# Minibinder mutations against a bacterial rhodanese domain-containing protein

Target, a bacterial rhodanese domain-containing protein: MYSTIDAETLKQKLDSNEKLHLVEVLAEKEFKRLHIPGAEHIQFGQIAGEAKKRFQKEDEIIVYCADTECSASPTAAKKLDDIGFTNVFDFVGGKKAWKEAGFPMEGEEA

Starting binder: DLKKYISKKEMKKVMDDLMPAVDFGEDPEKAVKILKTKYPKAAKVLLNRAQKYNPKYKTLEEAKKDLAEVFSEVYTEVMQ

The two are predicted to dock like this:
């Protein structure tokens, strides 16, 4: 079972330098265009295979996409949960909520 | 504008049905089968996008190794 988190909680985790994997699950072009500082890129279509190679089952993994209408991050979170990752979060509000909170972005359009 | 060819609602349904059933890195053939049988409009849009990167692709099967990136691009553009 995966959990959800909001922008303020994610910001606190990133500021504390907790060990976690923040993952944008959209296309590589979209990641390069604009992403949350510290994020890795794994597109949602490859999340299961790449996570098995890169992460431990107990690692804290937080996935996000564009906004609340985007299905890519809840689908990625569900898939990670289904294959045995035990500490998975979906940042439901995605890049839109992050930007609306006034938090910094990185990328070509940042 | 991809929205002329496939709606947000249809693309969201494709995502919700397809991604729980497959991983493009592990089973791209299953993804192609589902797209072609259940979502022929989406399959056509995806092939057209794949052909922009490799015009030699004539079928979605031939494009299967690029399908993850192509799907992600199309999904992202439609859902903007």

All structures and binding outcomes here are computed predictions, with no measured affinities behind them.

## D23->R

Binder loop residue D23 rests against target Q46 and hydrogen-bonds to the backbone of target A48. Arginine here is predicted to diminish binding, so the starting design remains the reference. The variant cannot be placed reliably; arginine may be a poor substitute for a hydrogen-bond acceptor.

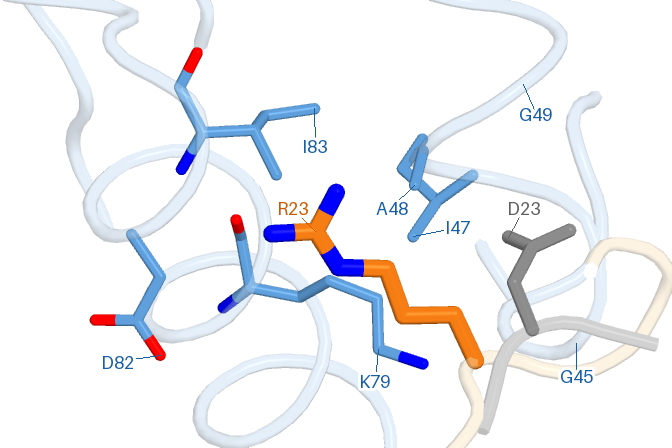
D23->R laid onto the earlier pose near target A48 and K79, with the old side chain gray, the new one orange and target residues blue. The close-ups each come from a single predicted structure, whose polar contacts are dashed; the text goes by what most predictions agree on, which may be fewer bonds.

## P20->R/Q80->R

Binder P20 has no stable target contact, and Q80 grazes target E30. The predicted effect is neutral, and neither mutation is kept. R20 brushes target K79, while R80 lies against the like-charged target R33. Hydrogen bonds to target S71 and K79 disappear elsewhere, perhaps offsetting the added packing.

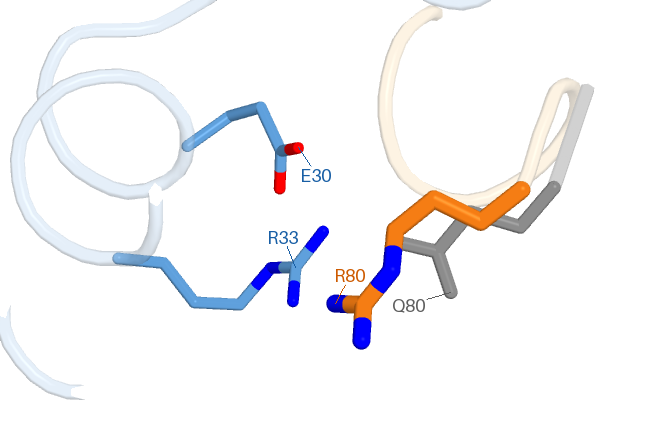
Q80->R with target E30 and R33.

## D23->E/E69->R

Binder D23 bonds to the target A48 backbone. Binder E69, in helix 4, hydrogen-bonds to target Q43 and the backbone of target E28, close to that residue's negative charge. Modelled binding hardly changes, and the reference stands. E23 preserves the A48 bond, while R69 only skims Q43. Relief of repulsion may balance lost hydrogen bonds.

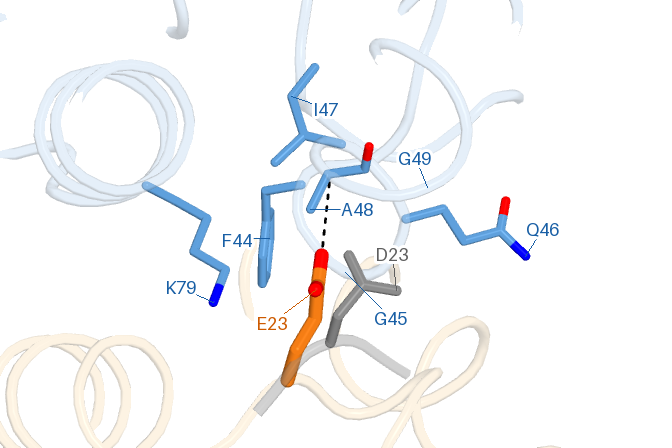
D23->E with target Q46, A48 and K79.

## A68->V/E69->D

In helix 4, binder A68 touches target Q46, and binder E69 bonds to target E28 and Q43. The pair matches the reference in silico and is not retained. V68 spreads over target Q43, G45 and Q46, and D69 still bonds to Q43. Binder residues 22–24 lose hydrogen bonds to the target, possibly cancelling the packing gain.

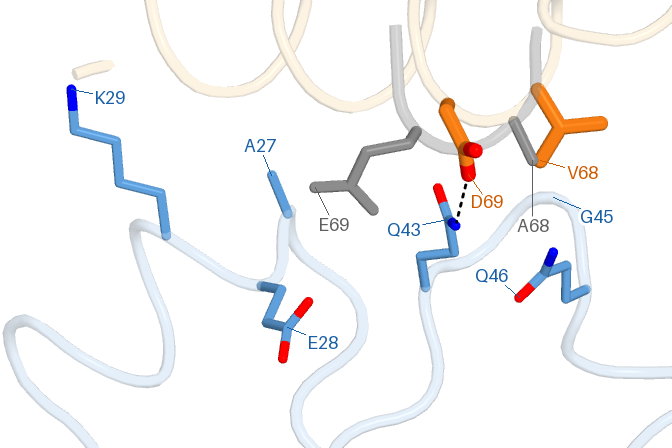
A68->V/E69->D with target E28, Q43, G45 and Q46.

## E26->Y/Q80->Y

Binder loop residue E26 touches target G49 and forms a salt bridge with target K52; the terminal Q80 just reaches target E30. This variant outperforms the reference in silico and replaces it.

Y26 trades the salt bridge for packing against target A48 and G49. Y80 settles against target loop residues A66, D67 and C70, hydrogen-bonding to D67 and the C70 backbone. A ring tipped with a hydroxyl plausibly suits this partly polar patch, though the trial isolates neither mutation.

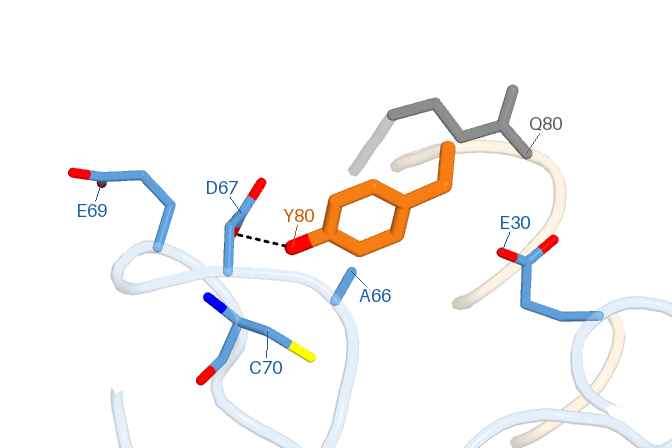
Q80->Y with target E30, A66, D67 and C70.

## A68->V/E69->K

Binder A68 now sits against target G45, and binder E69 lightly contacts target Q43. The modelled interaction gets weaker, and the pair is dropped. No dependable pose is available to explain why. Both V68 and a positive residue at 69 are tolerated in earlier trials, so the combination or the changed background may matter.

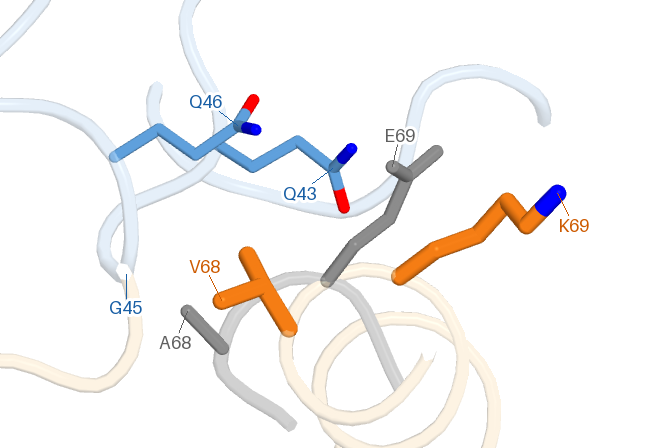
A68->V/E69->K with target Q43, G45 and Q46.

## A21->D

Binder A21, at the end of helix 1, makes no lasting target contact. The predicted effect is strongly negative, so alanine stays. The variant's binding mode is uncertain. Aspartate is generally unfavorable at a helix's C-terminal end and might disturb the binding loop that follows.

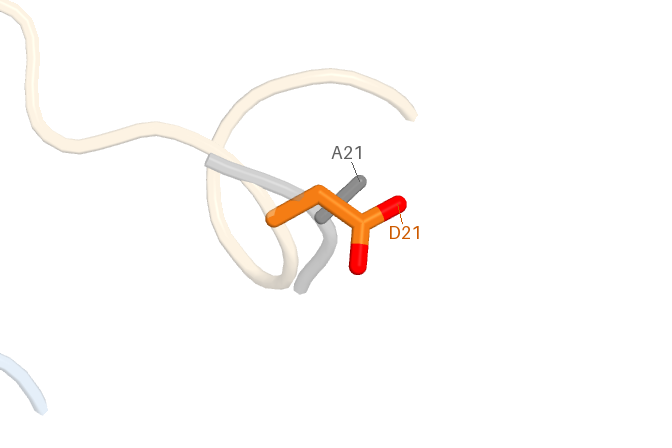
A21->D laid onto the earlier pose, with no target residue close enough to draw.

## A68->N/T76->F

Binder A68 contacts target G45, while T76, also in helix 4, touches target A27 and E30 and bonds to the A27 backbone. The variant underperforms by a wide margin in silico and is discarded. Its placement is unreliable. Phenylalanine may be too bulky, but asparagine could also be responsible.

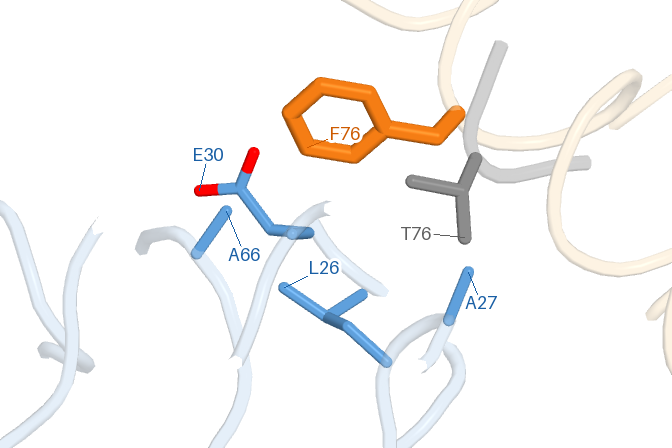
T76->F with target L26, A27, E30 and A66.

## V14->L/Y26->E/Y53->K

Binder V14 (helix 1) and Y53 (helix 3) lack consistent target contacts, while Y26 lies against target A48 and G49. Together the mutations are predicted to boost binding, and all enter the reference.

The restored E26 regains its salt bridge to target K52, and the backbones of binder M19 and V22 again bond to target K79. L14 and K53 stay off the interface, so any contribution from them is probably indirect. The result also hints that Y80 accounts for the earlier gain.

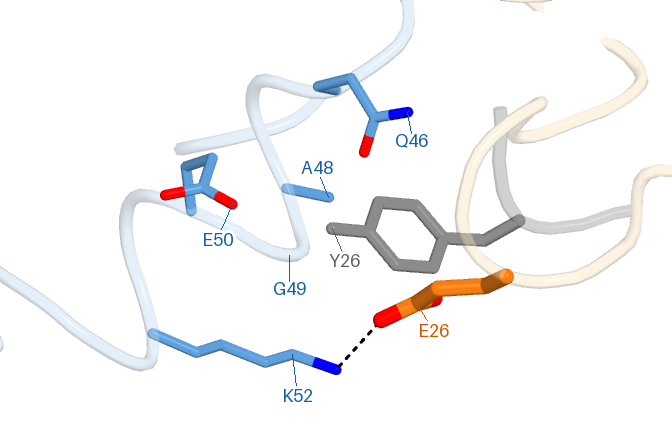
Y26->E with target A48, G49 and K52.

## E26->A

This trial changes only binder E26, the salt-bridge partner of target K52. The predicted effect is negative, and glutamate stays. A26 finds no stable partner, and binder M19 loses its backbone bond to target K79. This suggests that the charge pair helps anchor the loop.

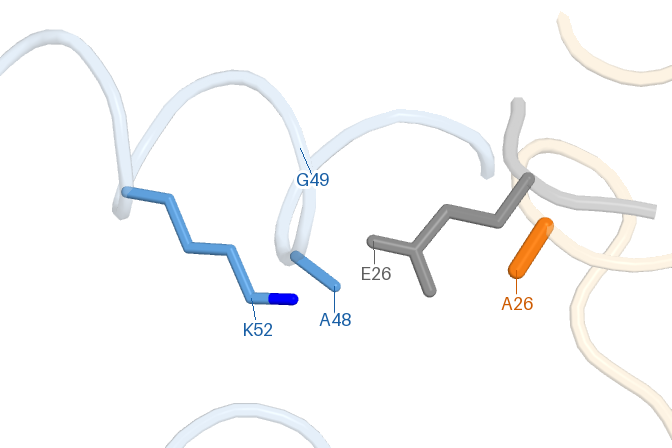
E26->A with target A48, G49 and K52.

## S72->M

Binder S72, in helix 4, nestles among target A27, Q43 and F44 and hydrogen-bonds to Q43. With methionine, the modelled interaction gets much weaker, so the reference holds. No trustworthy pose emerges; the space is probably too tight for a long side chain, which also lacks serine's hydroxyl.

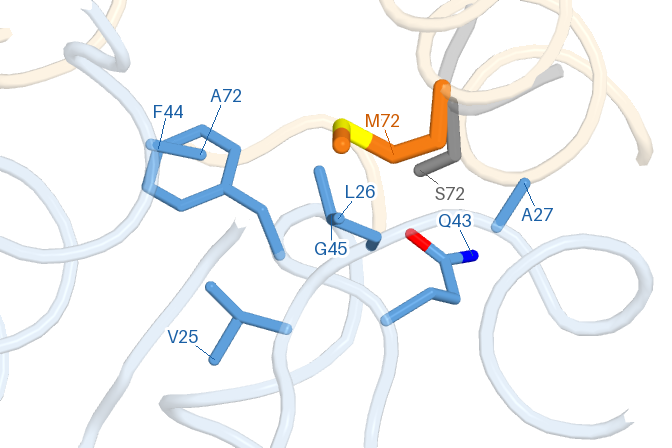
S72->M with target A27, Q43 and F44.

## M19->S/S72->R/Y75->W

Binder M19 contacts target F44, T75 and K79, and S72 meets target A27, Q43 and F44. Binder Y75 lies against target L26, F44 and C70 and bonds to the target S71 backbone. The combination is predicted to diminish binding sharply and is rejected. The new contacts cannot be assigned with confidence. Lost hydrophobic packing and crowding around F44 are both plausible, and no single mutation can be blamed.

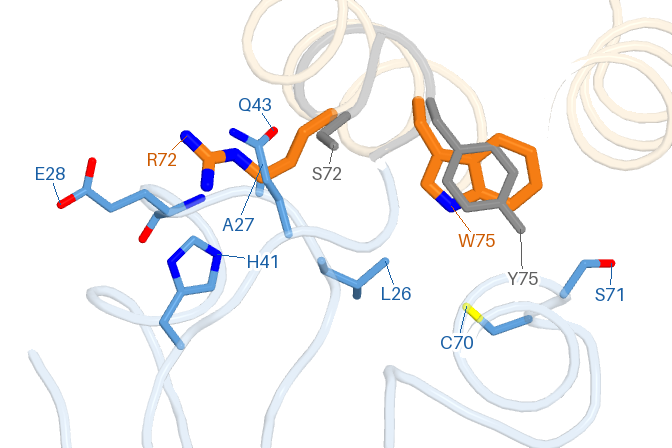
S72->R/Y75->W laid onto the earlier pose, with target L26, A27, Q43, C70 and S71.

## T76->V

Binder T76 touches target A27 and E30 and hydrogen-bonds to the A27 backbone. The valine variant far outperforms the reference in silico and takes its place.

V76 still leans on E30 without the A27 bond, and binder Y75 gains a hydrogen bond to target S71, although some packing is lost elsewhere. Valine keeps threonine's branched shape but replaces the hydroxyl with a methyl, which may be easier to bury and better for the helix. The contacts alone do not explain so large a gain.

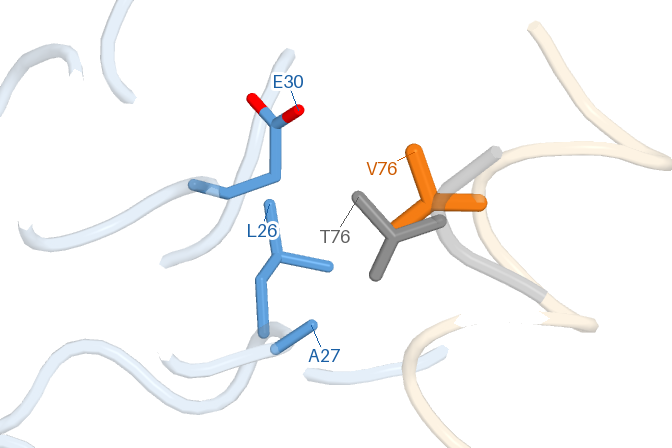
T76->V with target L26, A27 and E30.

## V45->I/N48->K/E62->D

Binder V45 and N48 (helix 3) and E62 (helix 4) have no regular contact with the target. Predicted binding is about level, and the reference is unchanged. The replacements also stay off the interface. Hydrogen bonds from binder Y75 to target S71 and from binder Y80 to target C70 drop out at no evident cost.

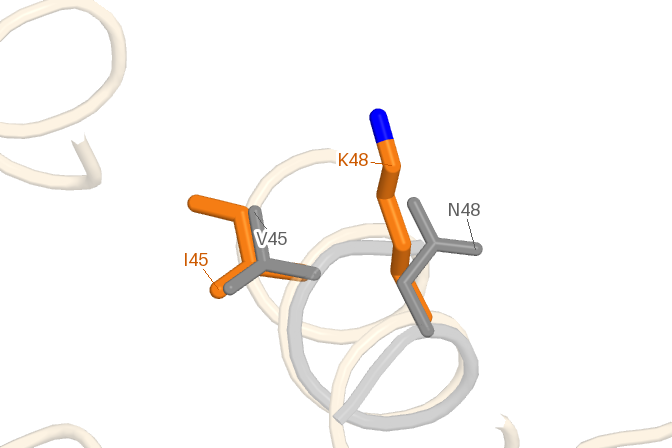
V45->I/N48->K, with no target residue near enough to show.

## N48->K/E62->D

The same mutations at the noncontacting binder N48 and E62 now come without V45->I. The predicted effect is neutral, and they are not carried forward. Contacts are unchanged, probably because both positions lie outside the binding surface.

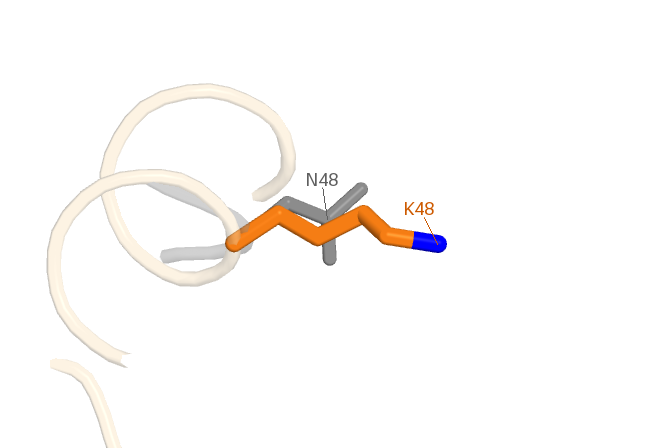
N48->K, with no target residue within drawing range.

## P20->G/E26->D

Binder P20, in helix 1, grazes target K79, while E26 touches target G49 and pairs with target K52. The modelled interaction gets far weaker, and the reference is kept.

G20 still brushes K79, and D26 retains the salt bridge but leaves G49. Binder V22 loses its backbone bond to K79, though other contacts form. Glycine may loosen the approach to the loop, or the shorter acid may pull the loop out of position; the trial cannot separate these.

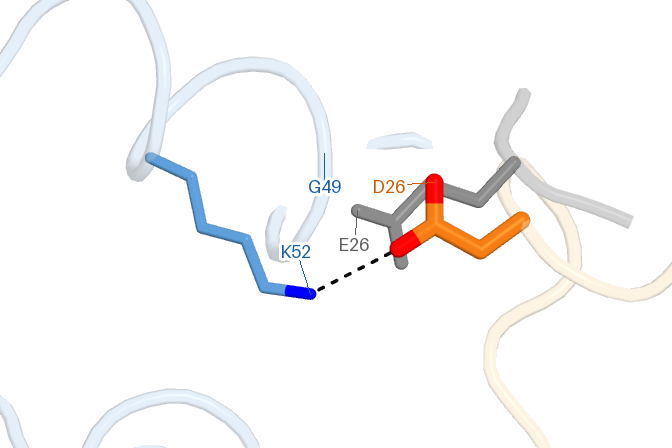
E26->D with target G49 and K52.

## A42->V

Binder A42, in helix 3, has no persistent target contact. Valine performs on a par with it in silico and is not adopted. V42 likewise stays clear of the target. Binder D23 gains bonds to target I47 and K79, while binder M19, Y75 and Y80 give up contacts, changes that may roughly cancel.

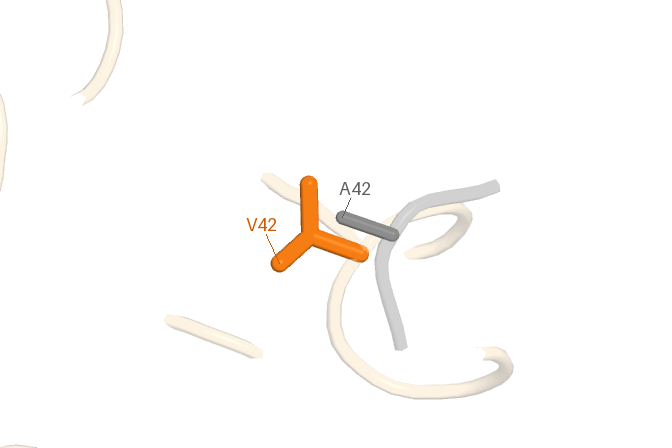
A42->V, with no target residue close enough to appear.

## V14->L/Y53->K/T76->V/Q80->Y

The best design overall carries these mutations and far outperforms the starting binder in silico, with a confidently predicted interface.

Final binder: DLKKYISKKEMKKLMDDLMPAVDFGEDPEKAVKILKTKYPKAAKVLLNRAQKKNPKYKTLEEAKKDLAEVFSEVYVEVMY

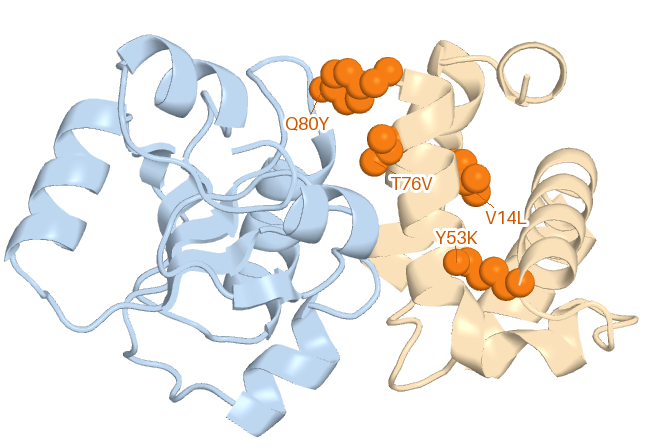
The final complex, with the target pale blue, the binder pale orange and side chains that differ from the start as orange spheres.

## What the predictions favor

The predictions favor hydrophobic side chains around target F44, supplied by binder M15, M19, F71 and Y75. Along helix 4, they prefer a small residue such as serine at 72 and compact, nonpolar valine at 76, the clearest single gain. Tyrosine at binder position 80 adds packing and hydrogen bonding around target D67, though its benefit is never isolated.

In the binder loop, the models favor an acid at 23 to bond with the target A48 backbone and glutamate at 26 to pair with target K52. The backbones of binder V22 and F24 add bonds to target K79 and G45, respectively.

Binder mutations to avoid, by prediction, are D23->R, A21->D, E26->A and S72->M, along with the combinations A68->V/E69->K, A68->N/T76->F, M19->S/S72->R/Y75->W and P20->G/E26->D. The substitutions tried at binder positions 42, 45, 48 and 62 make little predicted difference.